Q: Which surface of this Pseudooceanicola nuclease does the antibody Fv cover?

The target sequence is: MRLIPLIMCLLVTPVVAEDKVHRLAITGDTLIVDNTTIRLKDTECPPFTTDEGRAAKLLVTAMLRAPLVECAYVDGPDGNVGDCIYRTTKLAQRARSMVDELRKRNLCQPRTSL

The starting heavy (HC) and light (LC) chains are: VH: DVQLQESGPSLVKPSQTLSLTCSVTGDSIAYDFSSWIRKFPGNRLEYMGFVFIMGLRGYNPSLKSRISITRDTSKNQYYLDLNSVTTEDTATYYCANRSSGYWGQGTLVTVSA VL: DIVLTQSPATLSVTPGNSVSLSCRASQSVSKYLHWYQQKSHESPRLLIKYASQSVSGIPSRFSGSGSGTDFTLSINSVETEDFGMYFCQQSWVSPKTFGGGTKLEIK

Folding the sequences together gives this model.
Amino acid sequence: MRLIPLIMCLLVTPVVAEDKVHRLAITGDTLIVDNTTIRLKDTECPPFTTDEGRAAKLLVTAMLRAPLVECAYVDGPDGNVGDCIYRTTKLAQRARSMVDELRKRNLCQPRTSL
Amino acid sequence: DVQLQESGPSLVKPSQTLSLTCSVTGDSIAYDFSSWIRKFPGNRLEYMGFVFIMGLRGYNPSLKSRISITRDTSKNQYYLDLNSVTTEDTATYYCANRSSGYWGQGTLVTVSA
Amino acid sequence: DIVLTQSPATLSVTPGNSVSLSCRASQSVSKYLHWYQQKSHESPRLLIKYASQSVSGIPSRFSGSGSGTDFTLSINSVETEDFGMYFCQQSWVSPKTFGGGTKLEIK
């Protein structure tokens, strides 16, 4: 669990601090969660100067603002690579993959199809 | 199959607002760019702009504050408003979805007094 | 704005022969160059995306190449249904822009 847990034992303990998890989209395929840079797996988004690149960054920014966000990644030669899931509300039963949401909107290319 | 259909007036007087509707069937507009493109007499194409999720939109600077593109995902429709038209806005107007490369059939709008 | 210059303006060809259409950008558009076909009284349709990627439902006789500023659409063994207008379009820099078109006509 990468979010500050409500148990308060694993990270900074104040309940108020839990609401201040810092999440930022650098680009559509690169994001920062709690000072960790994560590159989305199998995803290559256009640069920010394009309409599609701006849309991808905005979409990831919106997904990072969801009430529940959990990321999983592995450290490799090109840094941390992985995915994040989110729920649109705390009561939503379905988690959604950020990689999948970008793919559905055809904003970014699969990296493995080079 | 995705289908797009433009609708609206075919004749507009100068200084008025041109308002068009794009009706989309076969897919949801919620997940794609909703774009307007126009073709002038003489086959010159101009990308007018788009609307996407969360109010994201981009307009051709040549149209500046005259253009507004909006959408209603519950009706699966999106709209073009072009203010203060002149005879130079006479063109065939297309709505287009970005991902699949589908365009509507186009609607000719003539601006004349 | 990025200007796309298409040449030739008109290309006459006998069916069965192969042709190449040129699109030249005023500055680099990387691979963000797409090709559209518009036949008389029809809406445009996408033929090639990202310079060279195929599009589902488009005959394999259509292919694209190039990157940066110089791009080519090739039609191998032109068929009578291929006559019409061809436009290139860039999506690298906003606003998106189109070329002036090449008319492909029967010789």

A: It covers a helix running from acidic Asp51 and Glu52 to nonpolar Ala55, Leu58, Leu59 and Ala62, plus neighbouring patches at Pro46 and Pro47 and at Arg105 and Asn106. All structures and binding effects here are computed, not measured, and may be mistaken. Numbering is sequential along each chain. Binder residues carry HC or LC, and the template is the best design so far.

Q: Is the variant with isoleucine in place of HC Leu56 and alanine in place of LC Tyr32 a stronger binder than the template?

A: No, it is predicted to be much weaker. In the template, HC Leu56 in CDR-H2 lies against Ala55 and Leu58, and LC Tyr32 in CDR-L1 against Pro46. Altered branching or the missing ring could spoil that fit, but the variant cannot be placed reliably enough to tell.

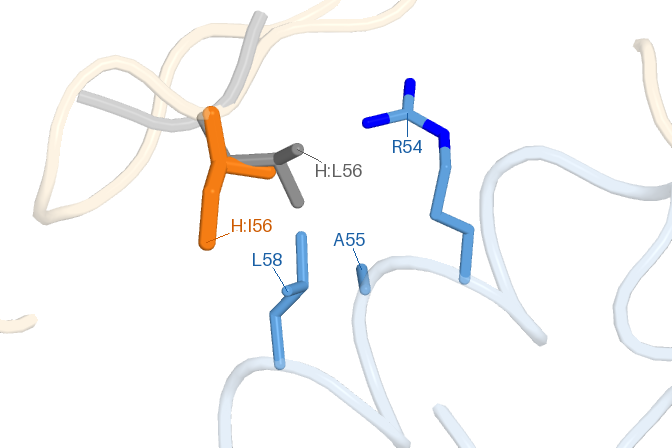
Isoleucine in place of HC Leu56 near Arg54, Ala55 and Leu58, with the old side chain gray, the new orange and target residues blue. Here and below, any dashes link polar atoms that lie close in one sampled model; the discussion ignores those that don't recur across predictions.

Q: Would lysine in place of HC Phe50, with phenylalanine in place of LC Tyr32, outcompete the template?

A: No, it is expected to lose badly. HC Phe50 touches Asp51, which might seem to invite a positive charge, and phenylalanine retains the ring that meets Pro46. Yet no dependable binding position emerges, so the cause stays open.

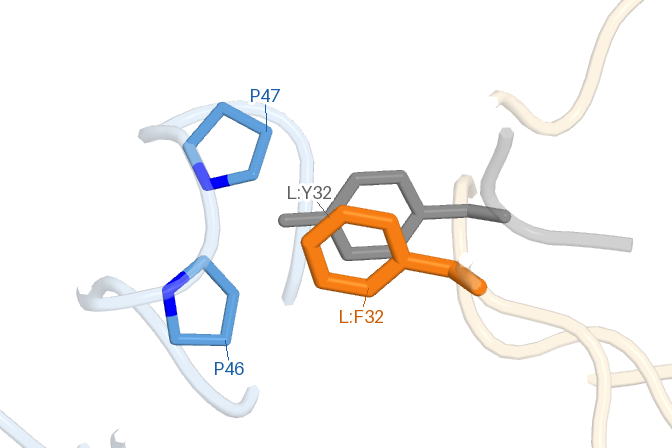
Phenylalanine in place of LC Tyr32, with Pro46 and Pro47.

Q: Does alanine in place of HC Ser99, with glycine in place of LC Trp92, help or hurt?

A: It helps predicted binding, and this becomes the template. In CDR-H3, serine only grazes Arg105 and Asn106, whereas alanine rests against Arg105. In CDR-L3, the tryptophan's contact with Pro47 gives way to a faint one with Thr50. New hydrogen bonds join the HC Arg98 backbone to Asn106, and LC Tyr50 to the backbones of Asn106 and Leu107. Smaller side chains may let the binder settle differently, though neither change can be credited alone.

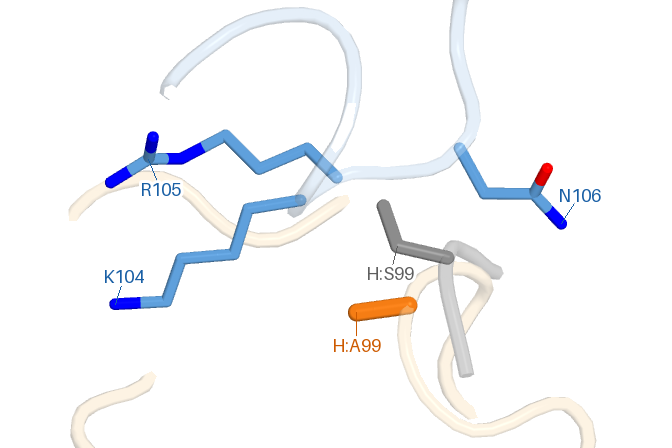
Alanine in place of HC Ser99 near Lys104, Arg105 and Asn106, with the old binder laid onto the new pose.

Q: Does glutamate in place of HC Ala30, with isoleucine in place of HC Phe33, enhance binding?

A: Yes, it enhances modelled binding, and both CDR-H1 changes carry forward. Neither residue at HC 30 makes a lasting contact. At HC 33, phenylalanine touches Asp51 and Ala55, while isoleucine reaches Glu52, Ala55 and Leu107. A compact aliphatic group may fit better between helix and loop, but the glutamate could contribute too.

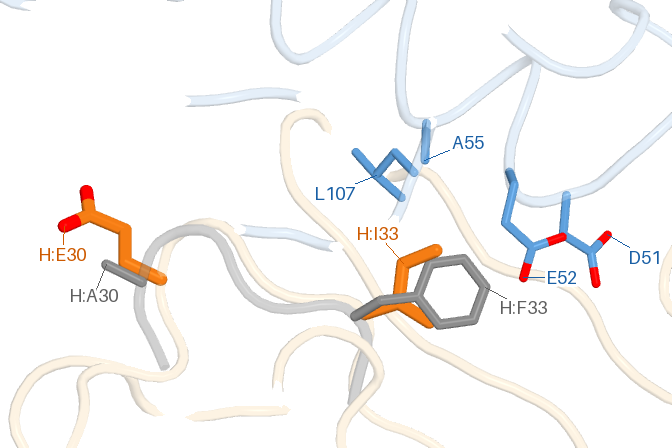
Isoleucine in place of HC Phe33 and glutamate in place of HC Ala30, with Asp51, Glu52, Ala55 and Leu107.

Q: Would you expect leucine in place of HC Gly101 to loosen the binder's hold?

A: No, the predicted hold tightens, making this the template. Glycine has no persistent contact, and leucine merely brushes Asn106. Elsewhere, salt bridges form from HC Asp27 to Lys104 and from HC Asp32 to Arg105. HC Arg98 gives up its bridge to Glu52 and nears Lys104, and the HC Tyr31 backbone loses a hydrogen bond to Arg105. Leucine perhaps acts indirectly by reshaping CDR-H3.

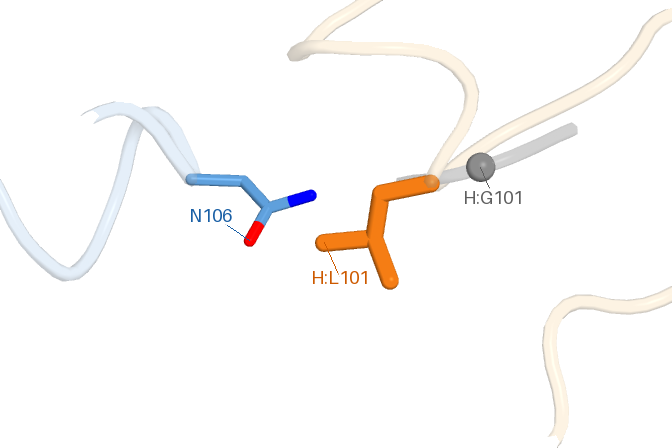
Leucine in place of HC Gly101, with Asn106.

Q: Is a variant with arginine in place of both LC Gln53 and LC Lys96 stronger?

A: No, the two are computed to be equivalent, so the template stays. In CDR-L2, LC Arg53 retains glutamine's contact with Gln109, adding a salt bridge to Glu44 and a hydrogen bond to the Pro110 backbone. But LC Arg96 in CDR-L3 pairs only with Glu52, where lysine also engages Asp51. Contacts with Pro46 and Asn106 also drop away, so gains and losses may cancel.

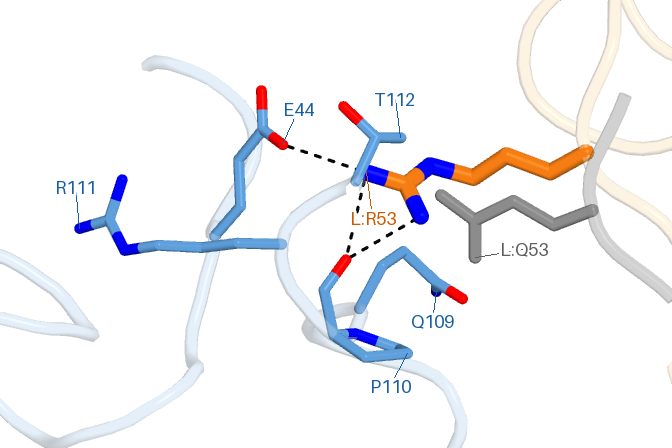
Arginine in place of LC Gln53, with Glu44, Gln109, Pro110, Arg111 and Thr112.

Q: Would threonine in place of HC Arg98 outcompete the template?

A: No, the predictions suggest it would lose. Despite their like charges, arginine lies along Lys104 and Arg105, and its backbone hydrogen-bonds to Asn106. Of these contacts, threonine retains only Arg105. The long side chain's packing and that bond seem to outweigh the repulsion.

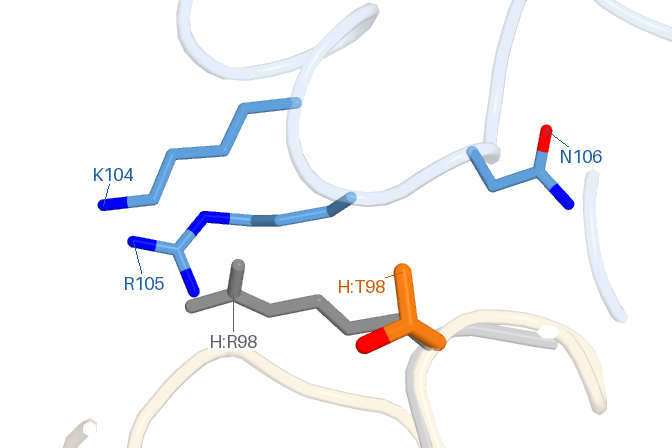
Threonine in place of HC Arg98, with Lys104, Arg105 and Asn106.

Q: Does methionine in place of HC Leu56 help or hurt?

A: Neither, by prediction, and leucine stays. Both touch Arg54, Ala55 and Leu58. Methionine also reaches Asp51, while LC Lys96 loses its packing there. Either nonpolar chain apparently covers this part of the helix adequately.

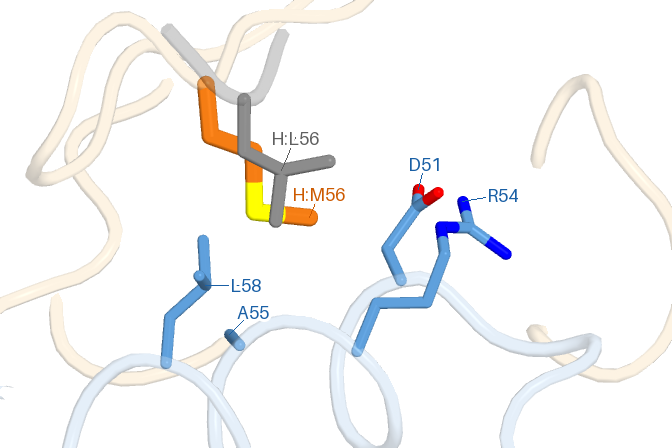
Methionine in place of HC Leu56, with Asp51, Arg54, Ala55 and Leu58.

Q: Does valine in place of HC Ile53 enhance binding?

A: No, it reduces computed binding. This CDR-H2 isoleucine sits against Leu58, which valine, one carbon smaller, scarcely reaches. Neighbouring HC Met54 also loses Thr61. The nonpolar patch probably needs the extra reach.

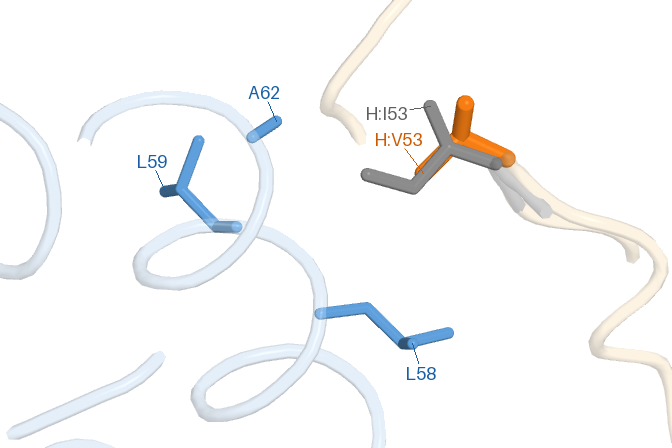
Valine in place of HC Ile53, with Leu58, Leu59 and Ala62.

Q: Would you expect glutamine in place of HC Ser28 to loosen the hold?

A: No, the modelled hold is essentially unchanged, and serine stays. Both residues only skim Arg105 from CDR-H1, so the longer polar chain seems to find nothing more to grip.

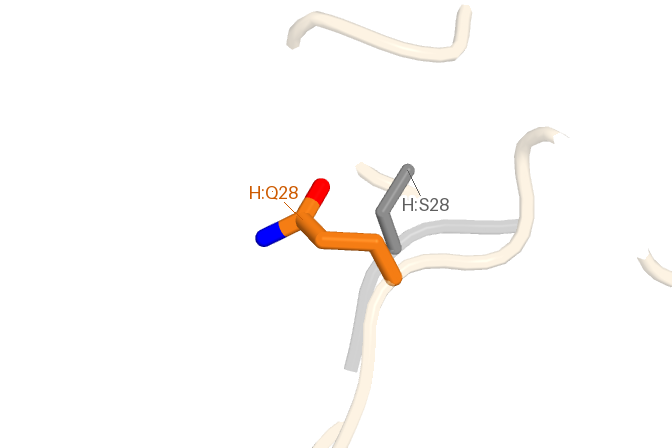
Glutamine in place of HC Ser28, with no target residue close enough to draw.

Q: Is the variant with methionine in place of HC Leu56 and leucine in place of HC Arg57 stronger?

A: No, its predicted strength matches that of the template, which stays. Methionine again adds Asp51 to leucine's contacts. Neither residue at HC 57 touches the target consistently, which may be why removing that charge matters little.

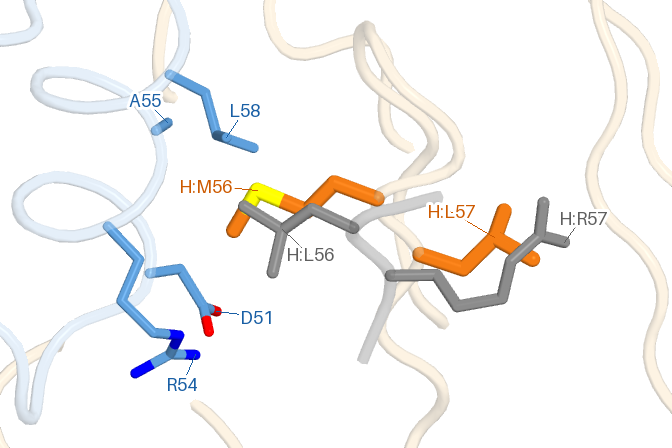
Methionine in place of HC Leu56 and leucine in place of HC Arg57, with Asp51, Arg54, Ala55 and Leu58.

Q: Would methionine in place of HC Ile33, with asparagine in place of LC Gly92, outcompete the template?

A: Plausibly not; the predictions are evenly matched, so neither change is kept. Methionine retains Glu52 but trades Ala55 and Leu107 for Asp51. Asparagine grazes Thr49 as well as the Thr50 that glycine brushes. Isoleucine's particular contacts may therefore be replaceable, unless the two changes offset each other.

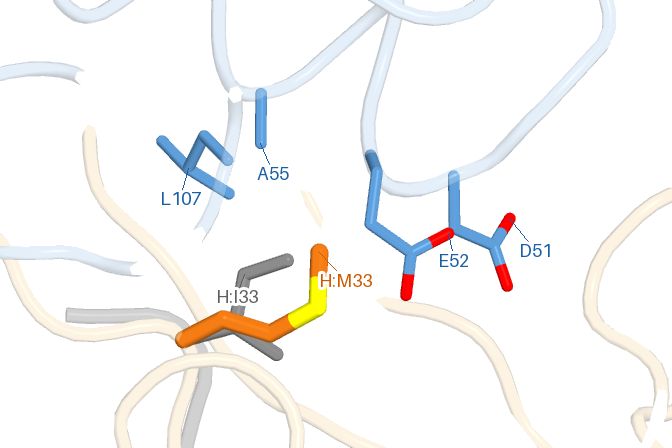
Methionine in place of HC Ile33, with Asp51, Glu52, Ala55 and Leu107.

Q: Does leucine in place of HC Phe52, with arginine in place of LC Lys96, help or hurt?

A: It hurts predicted binding severely. The CDR-H2 phenylalanine spans Ala55 and Leu58, while leucine reaches only Ala55, and HC Leu56 loses Ala55 as well. Arginine here preserves lysine's salt bridges to Asp51 and Glu52. Reduced helix coverage is the likelier cause, though the changes are not separated.

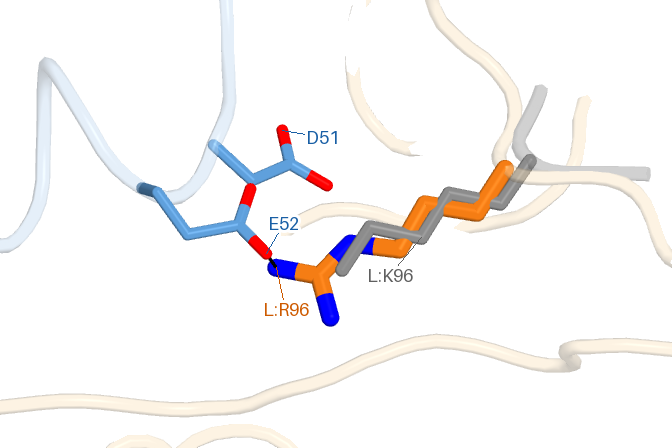
Arginine in place of LC Lys96, with Asp51 and Glu52.

Q: Does glutamate in place of HC Asp32 enhance binding?

A: No, modelled binding falls sharply. Glutamate keeps aspartate's salt bridge from CDR-H1 to Arg105 and adds packing there, and the HC Tyr31 backbone gains a hydrogen bond to the same residue. These contacts do not explain the loss.

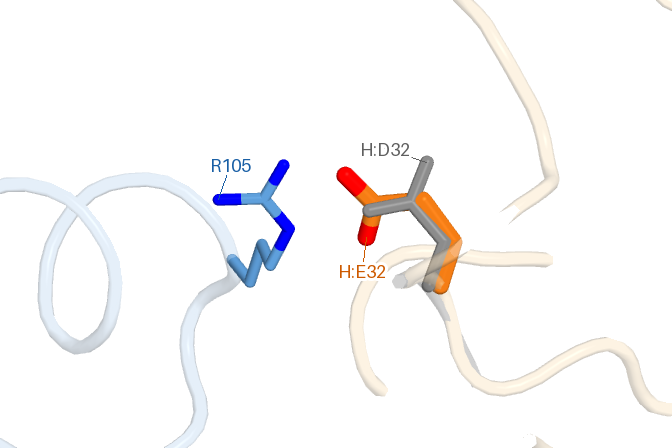
Glutamate in place of HC Asp32, with Arg105.

Q: Would you expect leucine in place of HC Phe52, with glycine in place of HC Leu101, to loosen the hold?

A: Yes, the predicted hold loosens greatly. HC Leu52 again misses Leu58, HC Leu56 loses Ala55, and HC Met54 loses Thr61 and Ala62. Glycine brushes Asn106 as leucine does, but undoes an earlier gain, so both changes may contribute. The phenylalanine ring plausibly helps seat CDR-H2 on the helix.

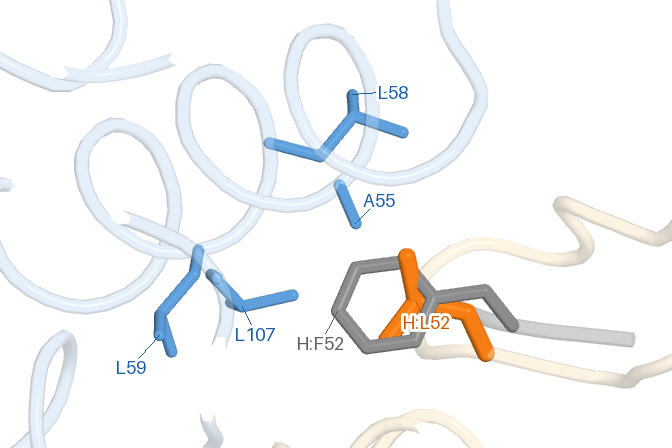
Leucine in place of HC Phe52, with Ala55, Leu58, Leu59 and Leu107.

Q: Which design is best overall?

A: The template carrying HC Glu30, Ile33, Ala99 and Leu101 with LC Gly92. It has a confidently modelled interface and is predicted to bind far better than the start.

Its sequences are: VH: DVQLQESGPSLVKPSQTLSLTCSVTGDSIEYDISSWIRKFPGNRLEYMGFVFIMGLRGYNPSLKSRISITRDTSKNQYYLDLNSVTTEDTATYYCANRASLYWGQGTLVTVSA VL: DIVLTQSPATLSVTPGNSVSLSCRASQSVSKYLHWYQQKSHESPRLLIKYASQSVSGIPSRFSGSGSGTDFTLSINSVETEDFGMYFCQQSGVSPKTFGGGTKLEIK

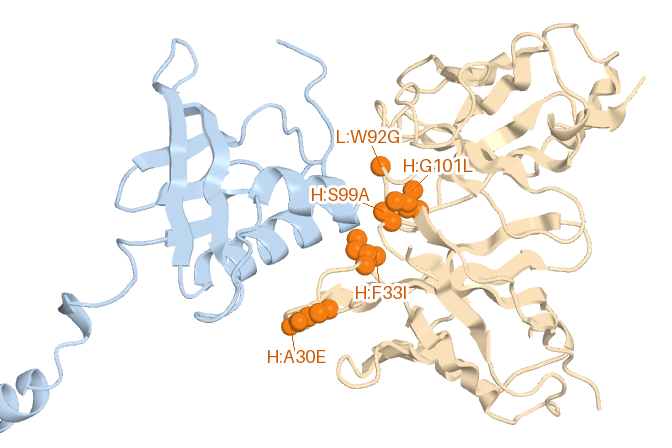
The final complex, with the target pale blue, the binder pale orange and side chains that differ from the start as orange spheres.

Q: What does this target want from a binder?

A: The predictions favor nonpolar cover over Ala55, Leu58 and Ala62: a ring at HC 52, isoleucine at HC 53, methionine at HC 54, and leucine or methionine at HC 56, with an aliphatic HC 33 nearby. Around that patch, the best model pairs LC Lys96 with Asp51 and Glu52, and HC Asp27 and Asp32 with Lys104 and Arg105. The rings of LC Tyr32 and Tyr50 meet Pro46, though their individual worth is unresolved. In CDR-H3, the predictions favor long HC Arg98 and HC Leu101, along with small HC Ala99, whose gain comes together with LC Gly92.

They argue against shortening HC Ile53 or Arg98, lengthening HC Asp32 and, less certainly, removing the HC Phe52 ring. An added contact or a preserved charge does not by itself ensure better predicted binding.